# Mutations in a minibinder for a Streptomyces regulatory protein

Target sequence: MTARERRALLDRRPAVTSWRRLLEAARREYSVSTESFEAQFESVFRESLHRLIGFLITAGARRVDAEDAVQMAFVELAHAWDSVTHPVAWVRRVSFRMWTKITARNHLYDLHDDLPESPQSNSSNDLVEKSQVVLFLRRLPPLQQTVMAFAYDGCSPLETAEATGMSTVNVRQNLHRARANLARILTAEGIC

Starting binder sequence: MSRAQIIIALLELLSASAPSKAKRERARSIIRSYYENGGDEEKLRKDAAAFLKSLDDDDDDDDD

Here is the predicted structure of the unmutated complex.
């Protein structure tokens, strides 16, 4: 890889951009003091940002809401850093909760719009490659879509239960129902 | 997206959520076989249909 190609890759870094600004916002309210913290926080942020946005989109979020929820989760991570043992798993859980709060607020204030804005207004070339999974999951009832999105992101039923507030039994029941519904859809549409 | 691509995406999704390790490995094996057999779509469809039926029989295969 040439130096010019390396510079081009750096220029394509995400526009959610100022992990430094997120960290500065958190620092104003709480004492966070070490360069080791800054390096570790940056590492978690860079490792997780795009994966978490994709995870929330898979769970049903519009991209704008997913980006907002992930940003809020990282602000919370900076505040809670000293008490968090597994920051990647923690920010996934918190991003999901932030997104559900955004969705609940929007539903409360706008009863004319039971769905987020049309998903087709949010598509991009990256999302199109993953869109078949997203399209299938959007045909499921919300709890079934939720537990399948967690499973697709590599979460166990226990991890899913912790993030959602569901019991592990309820998570497994919804996974079973989701698989049955997907099988029914595929059979009815002649895909299998 | 082709029919085969649709089936593969769904096998990946069902693999992630499958109730047992054996079922997850089976779904991955079906996908691998498709690429190793030069893209035999009919075999892929038949194997996927059989896999889907195996999920219906076995809703409590998780360790209790």

The site on the target, a Streptomyces regulatory protein, comprised helical residues from Gln132 to Leu186 and the terminal loop of Gly190, Ile191 and Cys192. The 64-residue binder met it through helices 1 and 3 and loops, including an acidic tail. All structures and binding outcomes here were computed, not measured. Every mutation was made in the binder, starting from the best design so far.

## Round 1: A16E+A48S

Ala16 in helix 1 rested against target Tyr152, while Ala48 in helix 3 grazed Cys192. A16E+A48S rendered the binder less potent in the prediction and was dropped. Glu16 lost Tyr152 and only brushed Ala151, whereas Ser48 still grazed Cys192. A carboxylate may suit this largely nonpolar patch poorly, although neither mutation was tried alone.

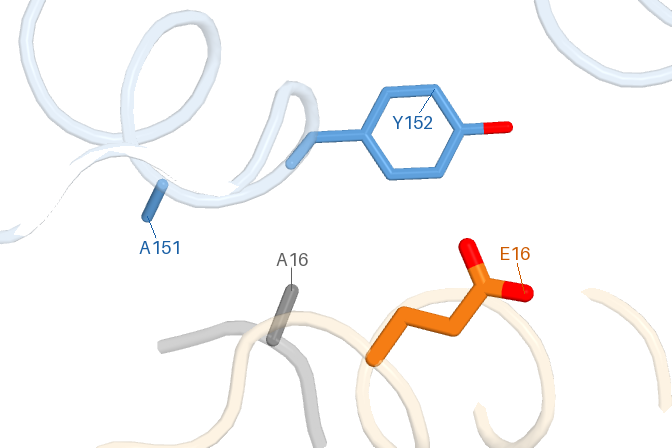
A16E near target Ala151 and Tyr152, with the old side chain gray, the new one orange and target residues blue. In every panel, a dashed line is a polar contact in that particular model; only those that persist from model to model count as bonds in the text.

## Round 2: R3L

Arg3 in helix 1 hydrogen-bonded to the backbone of target Gly190 and lay against Ile191. When R3L was assessed, the binder was predicted to underperform the best design so far by a wide margin. No reliable binding pose emerged. Leucine cannot donate a side-chain hydrogen bond, so an anchor to the terminal loop may have been lost.

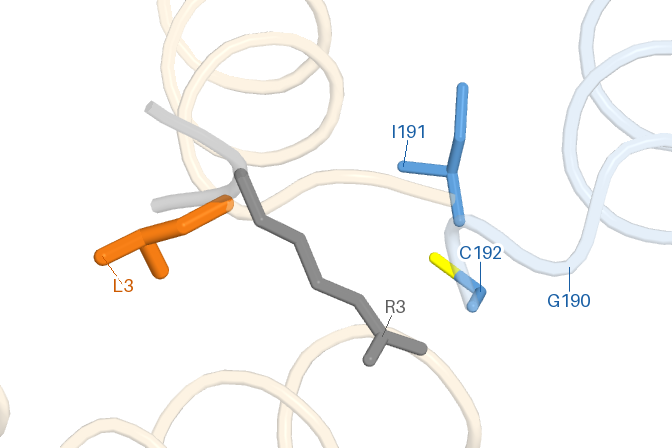
R3L, overlaid on the earlier design's pose, with target Gly190, Ile191 and Cys192.

## Round 3: S17G

Ser17 in helix 1 touched target Met148 and made a backbone hydrogen bond to Arg179. Relative to the best design so far, S17G was predicted to bind far worse. The variant could not be placed with confidence. Glycine retains the backbone groups, so the likelier causes were lost side-chain packing and a more flexible helix.

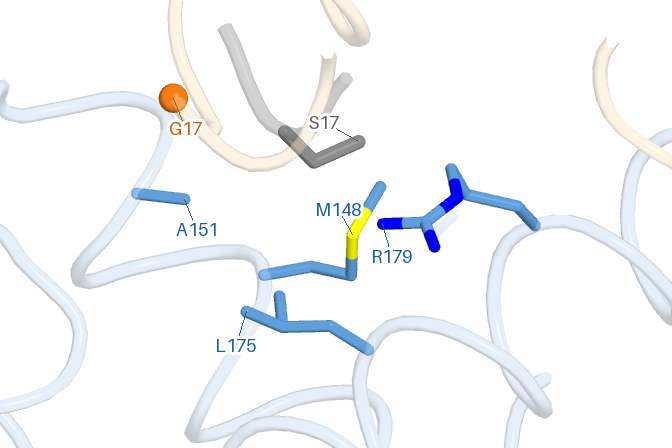
S17G, overlaid on the earlier design's pose, with target Met148, Ala151, Leu175 and Arg179.

## Round 4: R45W

Arg45 in helix 3 lay against target Cys192. R45W rendered the binder less potent in the model. Trp45 lost that contact and only skimmed Ile191, suggesting that a rigid ring fitted the end of the target chain less well than a flexible, positively charged side chain.

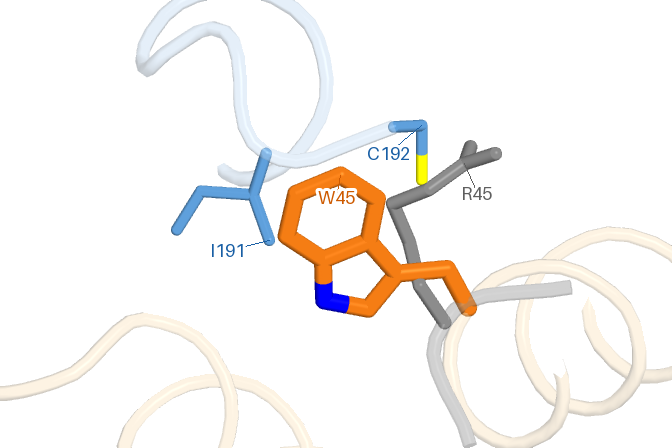
R45W with target Ile191 and Cys192.

## Round 5: A49L

Ala49 in helix 3 made marginal contact with target Cys192. On assessment, A49L was predicted to perform like the best design so far, and it was not kept. Leu49 sat more firmly against Cys192, but extra nonpolar contact at this edge apparently added little.

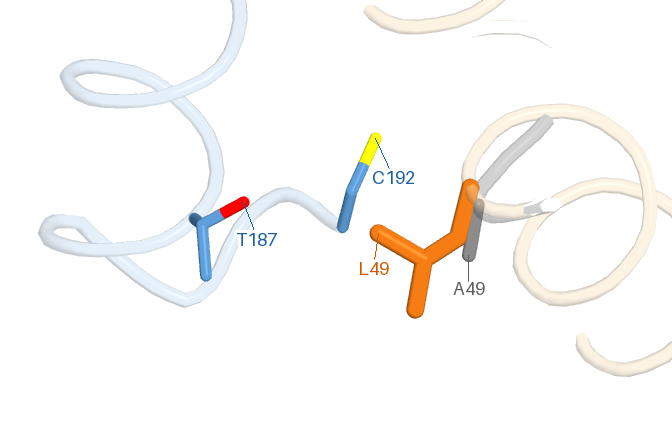
A49L with target Thr187 and Cys192.

## Round 6: D62E

Asp62 in the tail formed a salt bridge with target Arg172. Relative to the best design so far, D62E was expected to bind about the same. Glu62 kept the charge but had no stable target contact, so the bridge, on a presumably mobile tail, seemed dispensable.

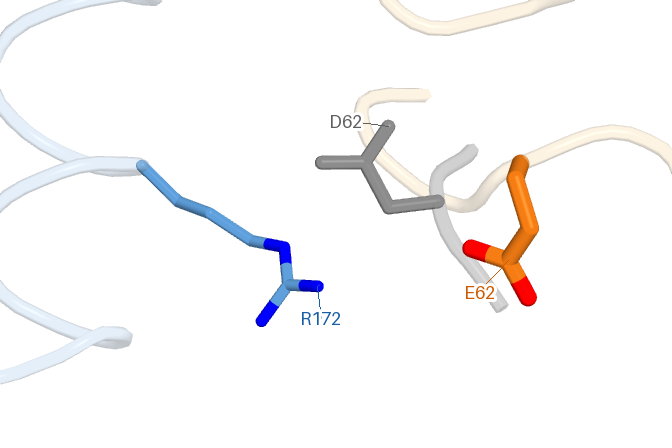
D62E with target Arg172.

## Round 7: E12Q+L13H

In helix 1, Glu12 grazed target Tyr152, and Leu13 nestled among Val133, Leu137, Met148 and Tyr152. E12Q+L13H rendered the binder less potent in the prediction. Gln12 still grazed Tyr152, but His13 lost Leu137 and Met148. Binder Leu10 gained Val133, while Ile6 lost Phe136 and Leu14 lost Arg179. A polar ring in a hydrophobic pocket was the likelier cause, though it was not isolated.

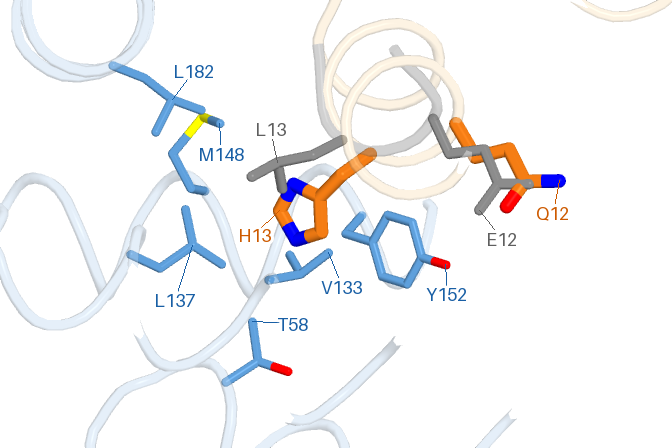
L13H and E12Q with target Thr58, Val133, Leu137, Met148, Tyr152 and Leu182.

## Round 8: I7V+L52S

Ile7 in helix 1 contacted target Ile191, and Leu52 in helix 3 contacted Ala183 and Cys192. When I7V+L52S was assessed, its predicted binding matched the best design so far, and it was not retained. Val7 shifted to Leu186, and Ser52 only brushed Ala183, Leu186 and Thr187. Binder Glu12 gained a hydrogen bond to Tyr152, and Leu13 and Leu14 reached Leu182, perhaps offsetting the losses.

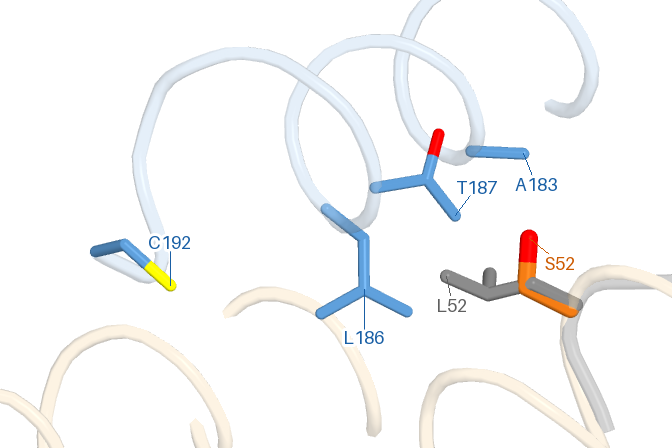
L52S with target Ala183, Leu186, Thr187 and Cys192.

## Round 9: R45H+L52F

Arg45 and Leu52 both met target Cys192, and Leu52 also met Ala183. Relative to the best design so far, R45H+L52F was predicted to bind worse. His45 had no lasting target contact, Phe52 exchanged Ala183 for Leu186, and binder Ala49 settled against Cys192. Either ring could have been responsible, although the loss at position 45 echoed R45W.

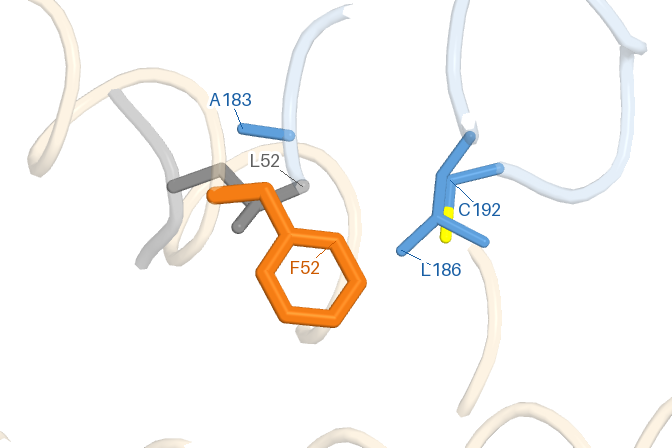
L52F with target Ala183, Leu186 and Cys192.

## Round 10: A16S

The methyl group of Ala16 rested against target Tyr152. A16S rendered the binder far less potent in the model, which found no dependable pose. Serine is more polar and favors helices less than alanine, and either property could have mattered. Neither readily explained why this effect exceeded that of the glutamate variant.

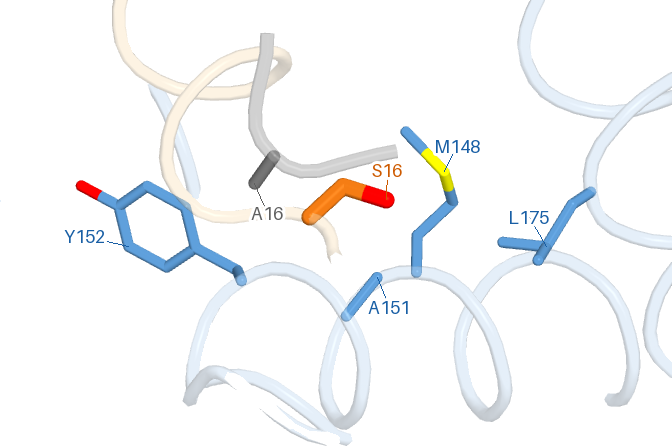
A16S, overlaid on the earlier design's pose, with target Met148, Ala151, Tyr152 and Leu175.

## Round 11: I7M+L52F

Ile7 lay against target Ile191, and Leu52 against Ala183 and Cys192. On assessment, I7M+L52F was predicted to underperform the best design so far. Met7 kept Ile191, Phe52 again traded Ala183 for Leu186, and binder Leu55 gained Arg179. Both Phe52 variants had now fared worse, hinting that the ring was too bulky, but each carried another mutation.

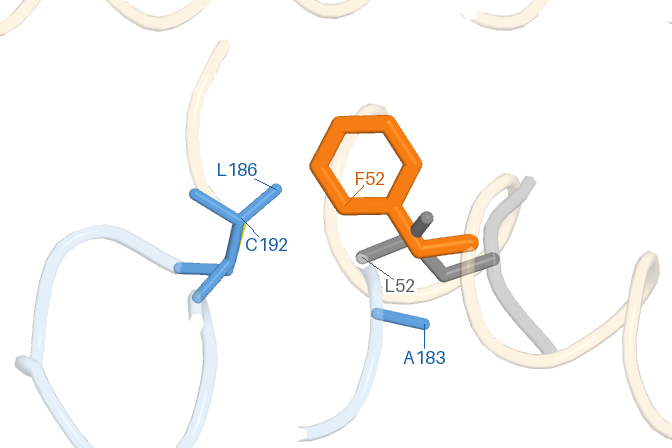
L52F with target Ala183, Leu186 and Cys192.

## Round 12: S17Y

Ser17 sat beside target Met148, with its backbone bonded to Arg179. Relative to the best design so far, S17Y was expected to bind worse. Tyr17 contacted Ala151, Leu175 and Arg179 but lost Met148 and the hydrogen bond. Taken with S17G, this suggested that the position needed a side chain, but one small enough to let the backbone approach Arg179.

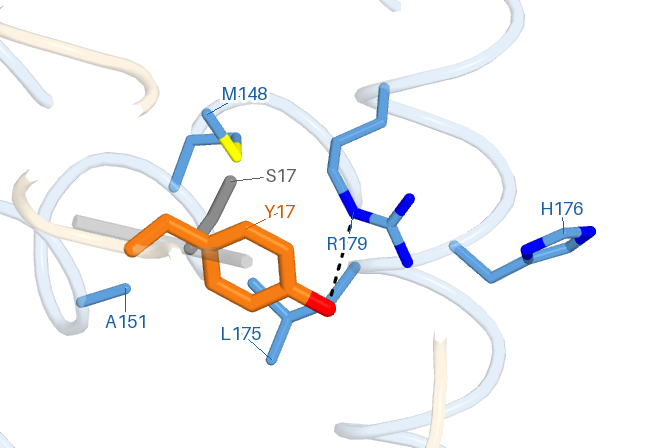
S17Y with target Met148, Ala151, Leu175, His176 and Arg179.

## Round 13: Q5E+I6S

In helix 1, Gln5 had no stable target contact, while Ile6 lay against target Phe136 and Ile191. Q5E+I6S rendered the binder more potent in the prediction and was carried forward as the best design so far. Ser6 kept both contacts and hydrogen-bonded to Gln132, which Glu5 grazed. Binder Ala9 gained Val133. The smaller residue may have let the helix sit closer, though the mutations' contributions were not separated.

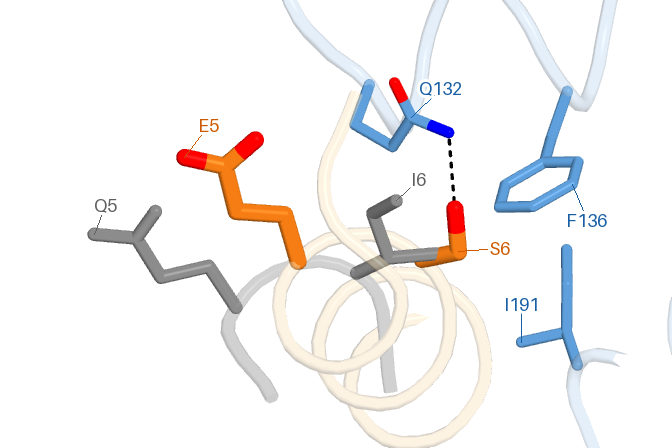
I6S and Q5E with target Gln132, Phe136 and Ile191.

## Round 14: R45K

Arg45 still lay against target Cys192. When R45K was assessed, the binder was predicted to perform like the best design so far, and arginine stayed. Lys45 preserved the contact that tryptophan and histidine had lost, consistent with a preference for a long, flexible, basic side chain.

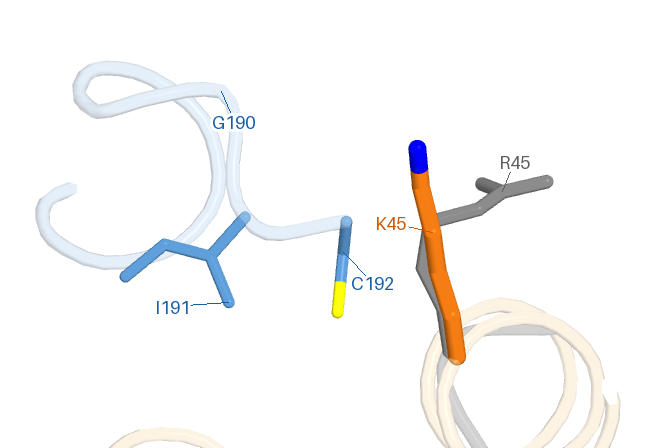
R45K with target Gly190, Ile191 and Cys192.

## Round 15: A16V

Ala16 remained against target Tyr152. Relative to the best design so far, A16V was predicted to bind about the same and was not adopted. Val16 kept Tyr152 and added Ala151. Given the glutamate and serine variants, nonpolar character appeared to matter more than added contact.

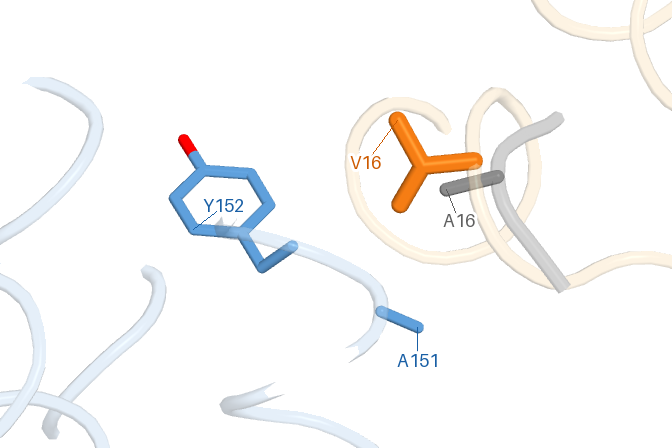
A16V with target Ala151 and Tyr152.

## Round 16: E12S

Glu12 lightly touched target Val133 and Tyr152. E12S rendered the binder neither more nor less potent in the model and was set aside. Ser12 brushed only Tyr152. This position seemed peripheral, which strengthened the suspicion that L13H had caused the decline in round 7.

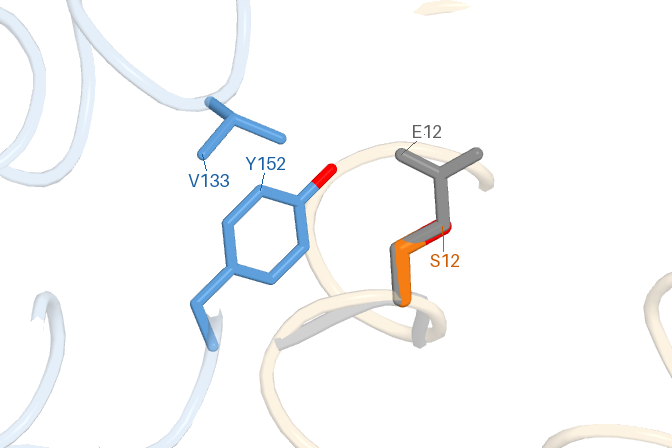
E12S with target Val133 and Tyr152.

## Round 17: D59N+D64N

In the tail, Asp59 hydrogen-bonded to target His176, while Asp64 had no regular partner. On assessment, D59N+D64N was predicted to perform like the best design so far, and the aspartates stayed. Neither asparagine held a target contact, again suggesting that individual tail interactions contributed little.

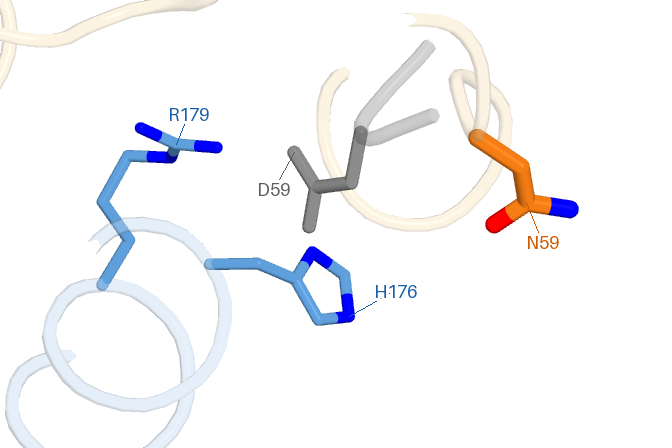
D59N with target His176 and Arg179.

## Round 18: L10Y

Leu10 in helix 1 contacted target Leu182 and Leu186. Relative to the best design so far, L10Y was predicted to bind better, and it was kept. Tyr10 met the same leucines. Its broader ring may have covered them more fully, but the contacts alone did not explain the gain.

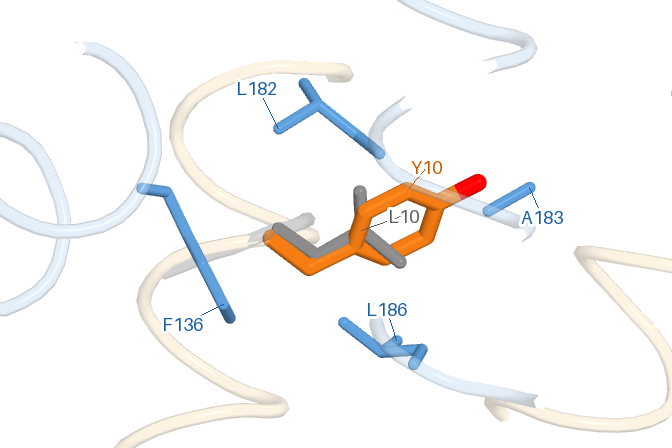
L10Y with target Phe136, Leu182, Ala183 and Leu186.

## The final design

The best design overall carried Q5E+I6S+L10Y. It was predicted to bind far better than the starting design, with a confidently modelled interface.

Final binder sequence: MSRAESIIAYLELLSASAPSKAKRERARSIIRSYYENGGDEEKLRKDAAAFLKSLDDDDDDDDD

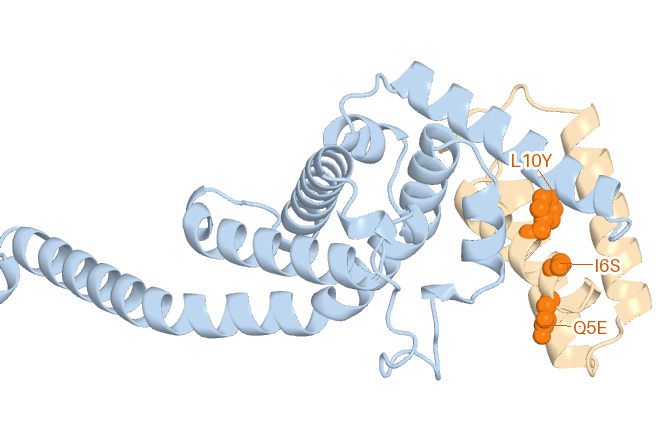
The final complex, with the target pale blue, the binder pale orange and side chains that differ from the start as orange spheres.

## What the target wants from a binder

The predictions favored an interface carried by binder helix 1 along the target's hydrophobic surface. They favored leucine at position 13, among target Val133, Leu137, Met148, Tyr152 and Leu182, and tyrosine at position 10, over Leu182 and Leu186. Position 16 suited a small nonpolar residue against Tyr152, and position 17 suited serine beside Met148 and Arg179. Arginine was preferred to leucine at position 3, near Ile191. Glu5 and Ser6 were favored as a pair, although the final model no longer showed the hydrogen bonds from Ser6 or Arg3.

In helix 3, the predictions accepted arginine or lysine at position 45 and leucine at 52, or serine there alongside Val7. Positions 12 and 49 and the tail tolerated the changes tried individually or within the tail. Predicted binding declined with glycine or tyrosine at 17, serine at 16 and tryptophan at 45. Glu16, His13, His45 and Phe52 also looked best avoided, though each was tested only alongside another mutation.